# Side-chain swaps in a minibinder against phosphomevalonate dehydratase

The target is the small subunit of phosphomevalonate dehydratase from Methanocaldococcus jannaschii.

Target sequence: MELKGRSISKGIIEGIAIVSKKPFSFLGGVDEEGNIIDKDSDLYGQSLKGKIFVFPYGRGSTVGSYVIYGLAKRGILKGIVNKECEPIVATGAILGGIPLVDKIDIEEIKTGDRIVVDGNTGVVKILNK

Starting minibinder, 65 residues: GVDYTEVPYNNLTPAQAKQNRRIFVREMKAKAKTDPIAREFIEIYIEFIAEEAGDTEFLGIDLDQ

Backbone model:
């Protein structure tokens, strides 16, 4: 299945999706190792490590861009898919060099799905069997 | 000032979103005095909000002030 959205940050990555249904804040929501530490998150106790993070909207402070940048440069966060991307998240992904596509119907993607995020074309492909 | 960082992006009013943008630029400009990566963040951010939100207030900002 292919989903067409908007290219925010260039690059192509194939990986396993981890999906939040709730708005997410990187400041206070995730530690330096990619563990989700926000007790109000529907992913609390899970890890972003090696994953493509799918979530609807951000809610973040200026530090959120730094957090995303750091996770990207350390190879922990591999890509992002949003329903609608906020500027703080976009900025962190662009400078961190990870693909980001938004305007995606993220309800089509489930945690554990193998997906391709094509940040050059704005296409997200779900590879499930 | 007052920020609305606890408000999800889809729930921000235009005025709240504008206030959050002013705070981001101010805070990141302050960091840019000692951190070169903050300059890159603010430059990308300013272009993004001009294109996506039509907010041109910060174009041409003097990062050395």
């Amino acid at each position: 299945m292919e989903l067409k959205g908007r290219s925010i940050s260039k690059g192509i990555i194939e990986g396993i999706a981890i999906v939040s249904k709730k708005p997410f804040s990187f400041l206070g929501g995730v530690d330096e190792e990619g563990n989700i530490i926000d007790k109000d998150s529907d992913l609390y106790g899970q890890s972003l490590k090696g994953k493509i993070f799918v979530f609807p909207y951000g809610r973040g402070s200026t530090v959120g861009s730094y957090v995303i940048y750091g996770l990207a440069k350390r190879g922990i966060l591999k890509g992002i898919v949003n329903k609608e991307c906020e500027p703080i998240v976009a900025t962190g992904a662009i400078l961190g060099g990870i693909p980001l596509v938004d305007k995606i119907d993220i309800e089509e993607i489930k945690t554990g799905d193998r997906i391709v995020v094509d940040g050059n074309t704005g296409v997200v492909k779900i590879l499930n069997k | 000032g007052v920020d609305y960082t606890e408000v999800p992006y889809n729930n921000l009013t235009p005025a709240q979103a504008k206030q959050n943008r002013r705070i981001f630029v101010r805070e990141m400009k302050a960091k840019a005095k000692t951190d070169p990566i903050a300059r890159e963040f603010i430059e990308i951010y300013i272009e993004f909000i001009a294109e996506e939100a039509g907010d041109t207030e910060f174009l041409g900002i003097d990062l050395d002030q």

The site has a loop side, formed by target Pro23, Tyr57 to Ser61 and Glu84 to Glu86, and a largely nonpolar helical side, formed by Thr62, Tyr66, Tyr69, Pro87, Ile88, Ala90, Thr91, Ile94 and Leu95. Strand residues Arg6 and Ile8 complete it. The binder meets this surface with an N-terminal loop and two helices.

All structures here are computed models, and all effects on binding are predicted from them, not measured. Each variant is built on, and compared with, the best design so far, called the incumbent.

## 1. V7T+A17R

If V7T+A17R is introduced, the predicted verdict for binding is improvement. In binder helix 1, Ala17 has no stable partner, whereas the long, positive Arg17 forms a salt bridge with target Glu84. Binder loop position 7 only grazes target Arg59 as either valine or threonine. Nearby, binder Pro8 gains contact with that arginine, and binder Thr5 loses its backbone hydrogen bond to target Gly60.

The salt bridge is a plausible explanation, though neither swap is tested alone. Both are carried forward.

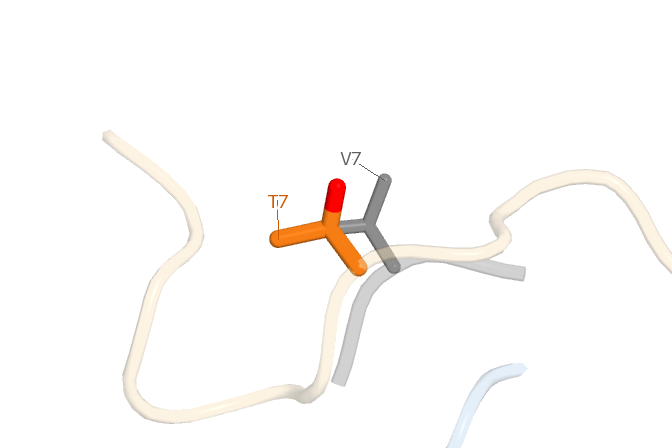
The V7T swap, with no target residue near enough to draw; close-ups show the old side chain in gray, the new in orange and target residues in blue. Dashes in these pictures mark polar contacts in a single prediction; the text counts only contacts that most of the models share.

## 2. V2Q+E27H

The V2Q+E27H variant is expected to bind on par with the incumbent. Binder loop position 2 makes no lasting contact before or after. In helix 1, binder His27 rests against target Thr62 and hydrogen-bonds to it, as Glu27 does, suggesting that this contact needs no negative charge. Binder Met28 loses touch with the same threonine. Neither swap is kept.

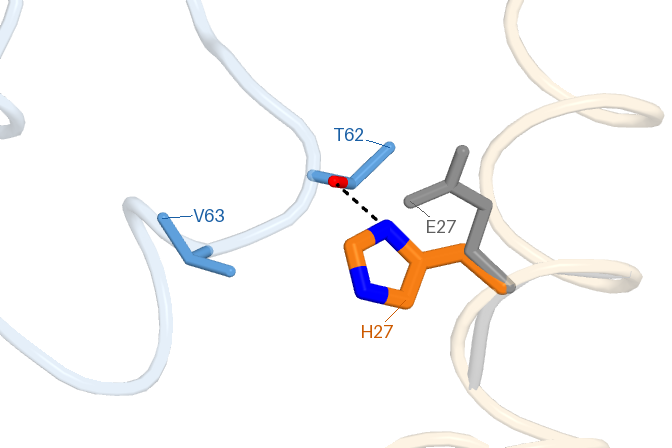
The E27H swap beside target Thr62 and Val63.

## 3. F24Q+F41A

The thing to know about F24Q+F41A is that it strengthens the modelled interaction with the target. In helix 1, binder Gln24 keeps the phenylalanine's contacts with target Thr62 and Ile88. In helix 2, binder Phe41 lies against target Ser65, Tyr66, Tyr69, Thr91 and Leu95, while Ala41 reaches only Tyr66. That tyrosine gains contact with binder Ala38 but loses binder Met28, Ile37 and a hydrogen bond from Asp35.

These mostly lost contacts do not explain a gain. Removing two bulky rings may let the helices settle more comfortably. This variant becomes the incumbent.

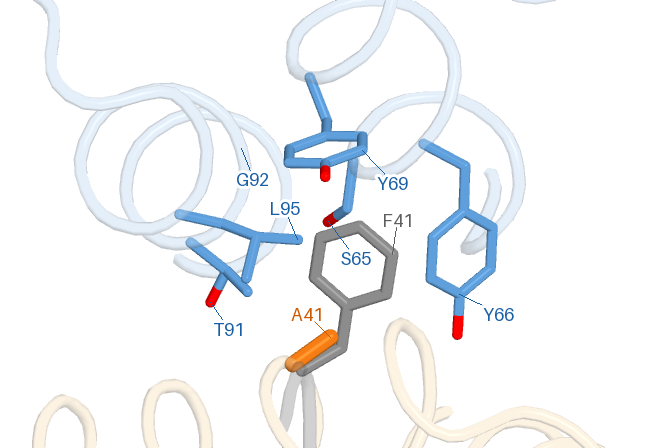
The F41A swap among target Ser65, Tyr66, Tyr69, Thr91 and Leu95.

## 4. N10G+K31R

Think of N10G+K31R as a large downgrade to predicted binding. In the incumbent, loop residue Asn10 leans on target Tyr57, and Lys31 of helix 1 on target Tyr66. The variant cannot be placed reliably, so its new contacts are unknown. Glycine adds flexibility and arginine broadens a positive tip, but the cause of the drop remains open. The incumbent stays.

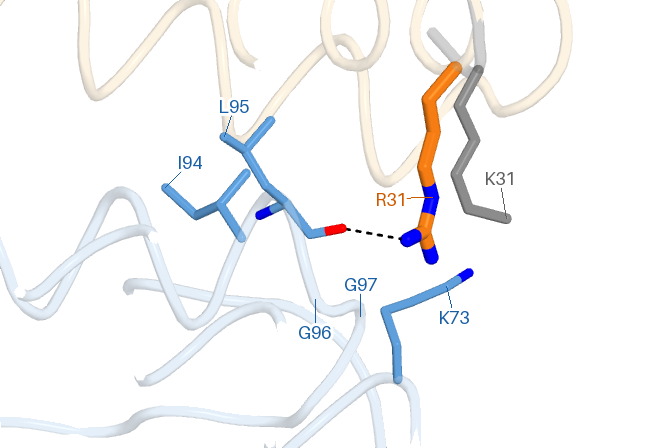
The K31R swap, with the old binder overlaid on the new pose, near target Lys73, Ile94 and Leu95.

## 5. P8D+E40I

With P8D+E40I, the computed verdict for binding is essentially no change. Binder loop residue Pro8 touches target Pro23 and Arg59. Asp8 instead contacts target Tyr57 and Arg59, adding a hydrogen bond to the first and a salt bridge to the second. In helix 2, binder position 40 meets target Leu95 as either glutamate or isoleucine, and binder Ile37 and Ala41 now join it.

The new polar bonds may only repay the cost of shedding water and losing proline's rigidity. The pair is set aside.

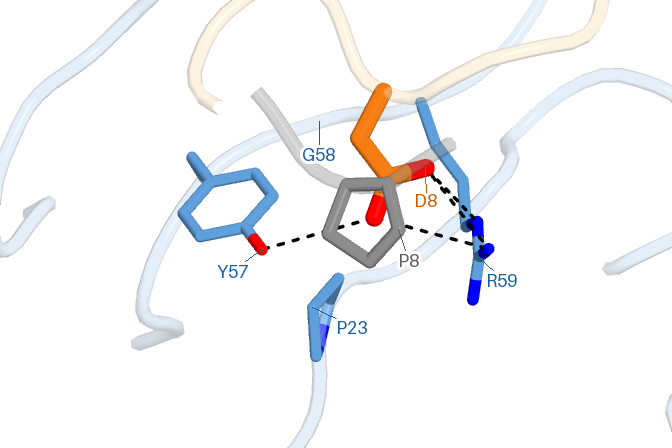
The P8D swap with target Pro23, Tyr57, Gly58 and Arg59.

## 6. Q24F+Y45F

The Q24F+Y45F variant is predicted to bind more weakly than the incumbent. The binder sits differently: position 24 in helix 1 leaves target Thr62 and Ile88 for Ser65, Tyr66, Tyr69 and Leu95. In helix 2, binder Phe45 retains the tyrosine's contacts with target Pro87 and Ile88 and adds Ser65 and Thr91.

The restored ring takes over much of the patch once covered by binder Phe41, perhaps drawing the binder into a poorer arrangement, although the lost hydroxyl could also matter. Neither swap is adopted.

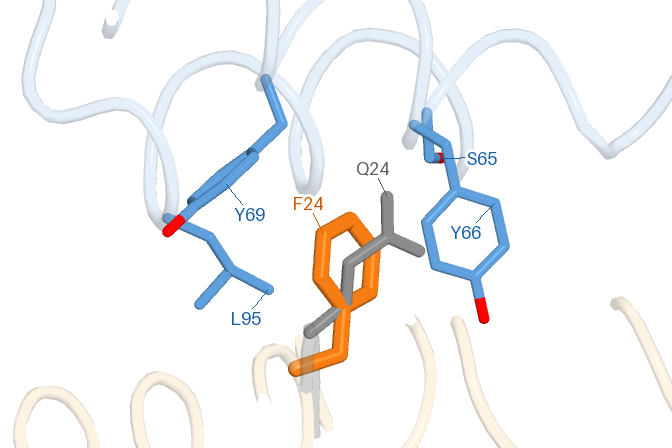
The Q24F swap, with the old binder overlaid on the new pose, beside target Ser65, Tyr66, Tyr69 and Leu95.

## 7. T5Y+I37W

The thing to know about T5Y+I37W is that it greatly weakens the predicted interaction. Binder loop residue Thr5 only brushes target Arg59, whereas Tyr5 lies against target Leu27 and Val63. In helix 2, binder Ile37 contacts target Tyr69; Trp37 adds a hydrogen bond to it and reaches target Lys73 and Leu95. Binder Tyr4 also gains hydrogen bonds to target Ser61.

However, binder Pro8, Asn10 and Gln24 lose target Arg59, Tyr57 and Thr62, respectively. The large rings may win their contacts by displacing more useful ones. The incumbent holds.

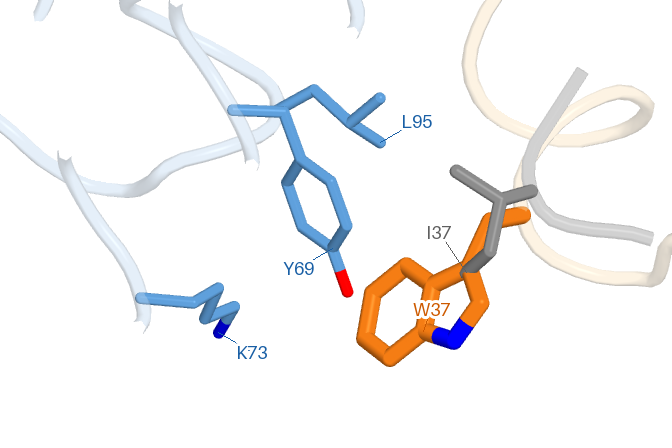
The I37W swap with target Tyr69, Lys73 and Leu95.

## 8. T5D+Y45F

Think of T5D+Y45F as a slight downgrade to modelled binding. In the binder loop, Asp5 skims target Arg59, as threonine does, and also Gly60 and Ser61. In helix 2, binder Phe45 keeps target Pro87 and Ile88 and adds Thr91. Binder Tyr4 gains a hydrogen bond to the backbone of target Gly60, while binder Pro8 and Glu40 lose target Arg59 and Leu95, respectively. The losses may narrowly outweigh the gains, and the variant is dropped.

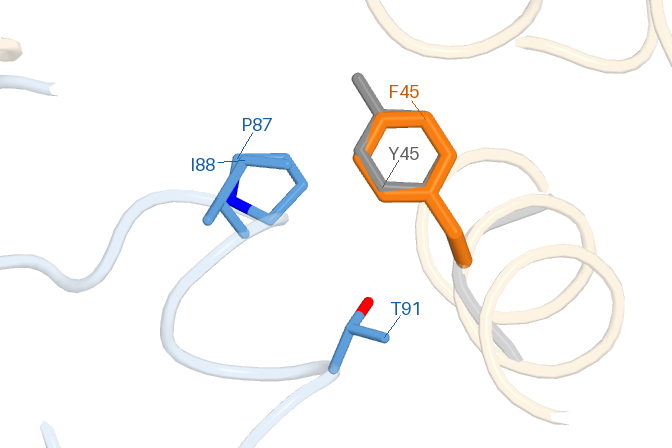
The Y45F swap against target Pro87, Ile88 and Thr91.

## 9. T5S+Y45W

If T5S+Y45W is introduced, the predicted verdict is severe impairment of binding. The incumbent's Thr5 makes only glancing contact with target Arg59, while its Tyr45 sits on target Pro87 and Ile88. No trustworthy arrangement emerges for the variant. Tryptophan may be too broad for this spot on helix 2, but an effect of the loop serine cannot be excluded. Both swaps are discarded.

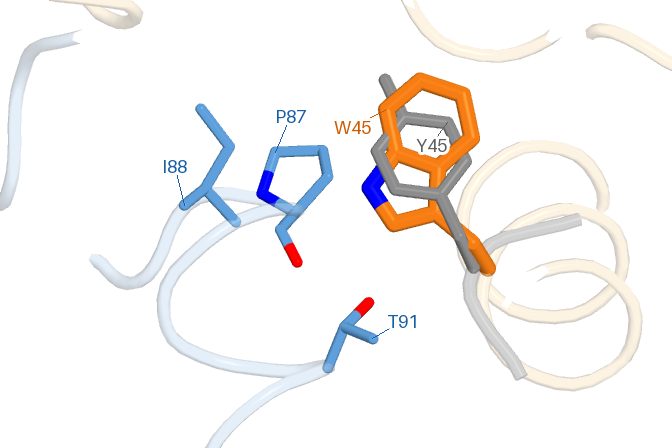
The Y45W swap near target Pro87, Ile88 and Thr91.

## 10. K31V+I44L

The K31V+I44L variant is expected to bind far more weakly than the incumbent. Beforehand, binder Lys31 in helix 1 lies against target Tyr66, and binder Ile44 in helix 2 against target Thr91, Ile94 and Leu95. Afterwards, the binder's placement is too uncertain to interpret. Valine lacks lysine's reach and leucine branches differently from isoleucine, so either could spoil the fit. The incumbent is unchanged.

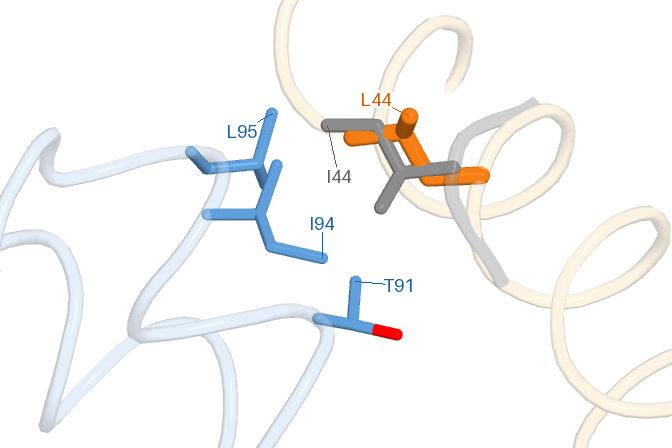
The I44L swap near target Thr91, Ile94 and Leu95.

## 11. T5D+E52D

The thing to know about T5D+E52D is that it strengthens the computed interaction. Binder loop position 5 trades its faint contact with target Arg59 for packing against Ser61. In helix 2, binder Asp52 preserves the glutamate's salt bridge with target Arg6.

A shorter acid may give up less freedom in forming that bridge. T5D also appears in the slightly poorer variant 8, but with another partner, so the credit cannot be divided. Both swaps enter the incumbent.

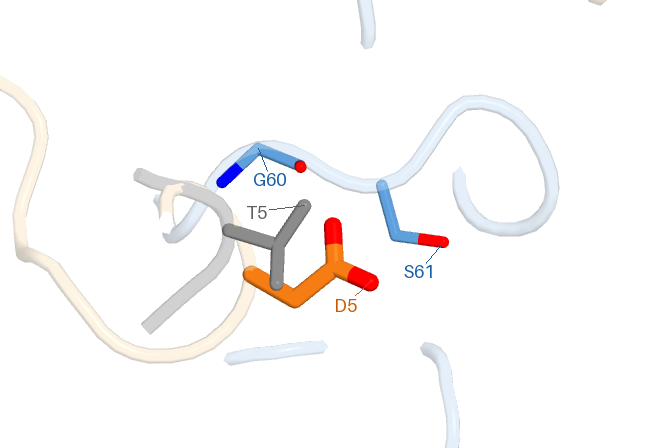
The T5D swap beside target Gly60 and Ser61.

## 12. N10G+K31R

Think of N10G+K31R, on this incumbent, as neutral for predicted binding. Binder Arg31 rests on target Tyr66 as lysine does. Binder Gly10 gives up the asparagine's packing against target Tyr57, only grazing it and Glu84. The loop's contacts shift: binder Val2 reaches target Lys103 and binder Tyr4 hydrogen-bonds to target Arg6, while binder Asp5 and Pro8 lose target Ser61 and Pro23. The backbone bond from binder Tyr9 to target Gly58 also goes.

The same pair fares far worse in variant 4, so its effect appears to depend on the surrounding sequence. It is not kept.

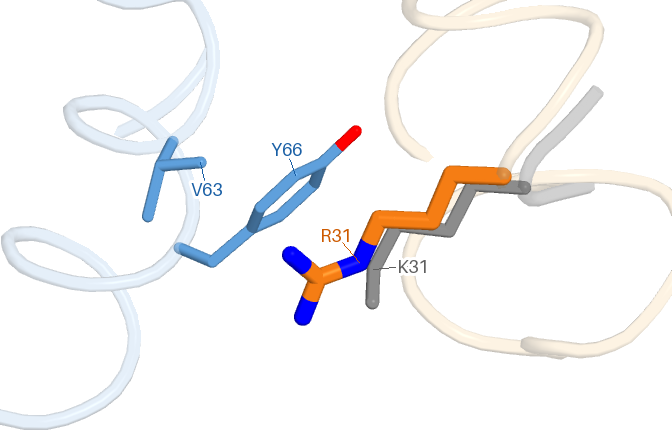
The K31R swap beside target Val63 and Tyr66.

## 13. Y9F+A41L

With Y9F+A41L, the modelled verdict for binding is impairment. In the binder loop, Phe9 retains the tyrosine's backbone hydrogen bond with target Gly58 and its packing along Glu84 to Pro87. In helix 2, binder Ala41 by now scarcely reaches target Tyr66, Thr91 and Leu95, whereas Leu41 presses on these and Ser65.

The added contacts do not explain the decline. Together with variant 3, it hints that binder position 41 is better small, though the missing hydroxyl may contribute. The incumbent stands.

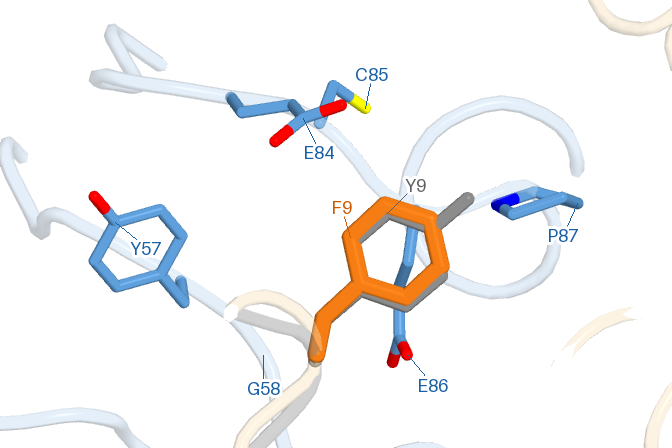
The Y9F swap with target Tyr57, Gly58 and Glu84 to Pro87.

## 14. A38M+I44W

The A38M+I44W variant is predicted to bind much more weakly than the incumbent. Both swaps lie in binder helix 2. Met38 contacts target Tyr66 as alanine does, but binder Trp44 keeps only target Ile94, losing Thr91 and Leu95. Binder Tyr4 gains hydrogen bonds to target Ser25 and Leu27, while binder Asp5, Tyr9 and Lys31 lose target Ser61, Cys85 and Tyr66, respectively. Such distant changes suggest that the extra bulk disturbs how the binder sits. Neither swap survives.

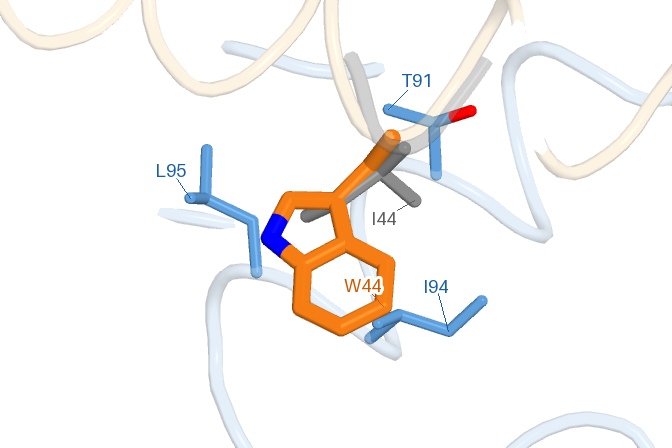
The I44W swap near target Thr91, Ile94 and Leu95.

## 15. D5H+A38I

The thing to know about D5H+A38I is that it weakens the predicted interaction. Binder loop residue Asp5 sits against target Ser61, while His5 merely brushes it and Gly60. In helix 2, binder Ile38 keeps the alanine's contact with target Tyr66. Binder Asn10 and Asn11 gain hydrogen bonds to target Glu84 and Tyr57, but binder Tyr9 loses its backbone bond to target Gly58 and its packing on Glu84 and Cys85. Loosening that anchor may cost more than the new bonds return. The incumbent remains.

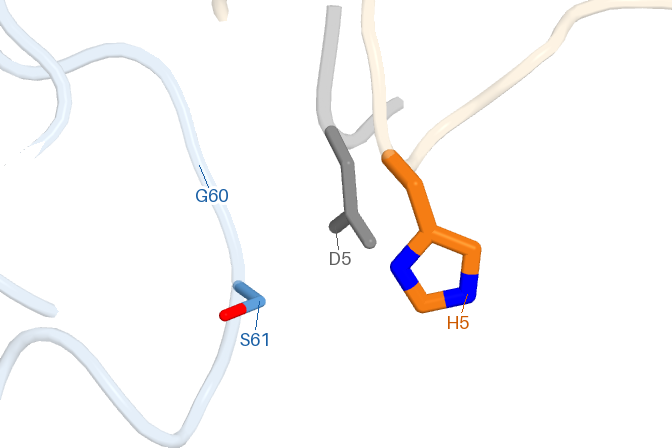
The D5H swap beside target Gly60 and Ser61.

## The best design and what the target wants

Variant 11 is the best overall. It carries T5D+V7T+A17R+F24Q+F41A+E52D, has a confidently modelled interface, and is predicted to bind far better than the start.

Final sequence: GVDYDETPYNNLTPAQRKQNRRIQVREMKAKAKTDPIAREAIEIYIEFIAEDAGDTEFLGIDLDQ

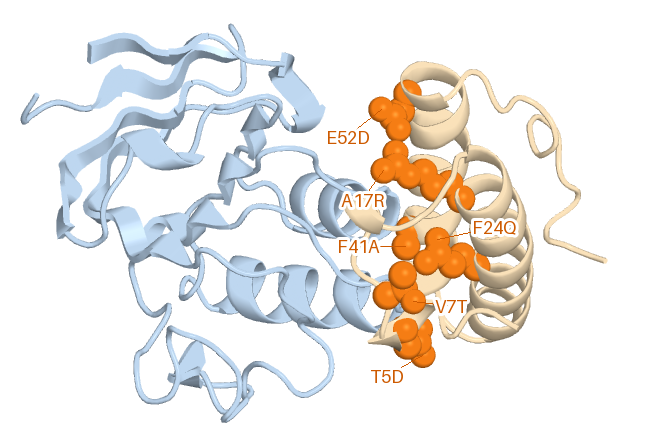
The whole final complex, with the target in pale blue, the binder in pale orange and side chains that differ from the start as orange spheres.

Along the target's loops, the predictions favor a binder whose Tyr4 and Tyr9 make backbone hydrogen bonds to target Gly60 and Gly58, with the latter tyrosine lying along target Glu84 to Pro87. They also favor complementary charges: binder Arg17 for target Glu84, and an acid at binder position 52 for target Arg6. Target Thr62 accepts either glutamate or histidine as a hydrogen-bond partner at binder position 27.

On the helical side, the favored binder covers the nonpolar surface from target Pro87 to Leu95 with its own Ile44, Tyr45, Phe48 and Ile49. It also has glutamine at 24, a long side chain at 31 against target Tyr66, and alanines at 38 and 41.

The predictions argue against extra bulk at binder positions 37, 38, 41, 44 and 45, and against rings at 5 and 24. Because every swap comes paired, these preferences are inferences. Overall, the models favor side chains that let the loop and both helices sit on the target together, even when a larger one would touch more.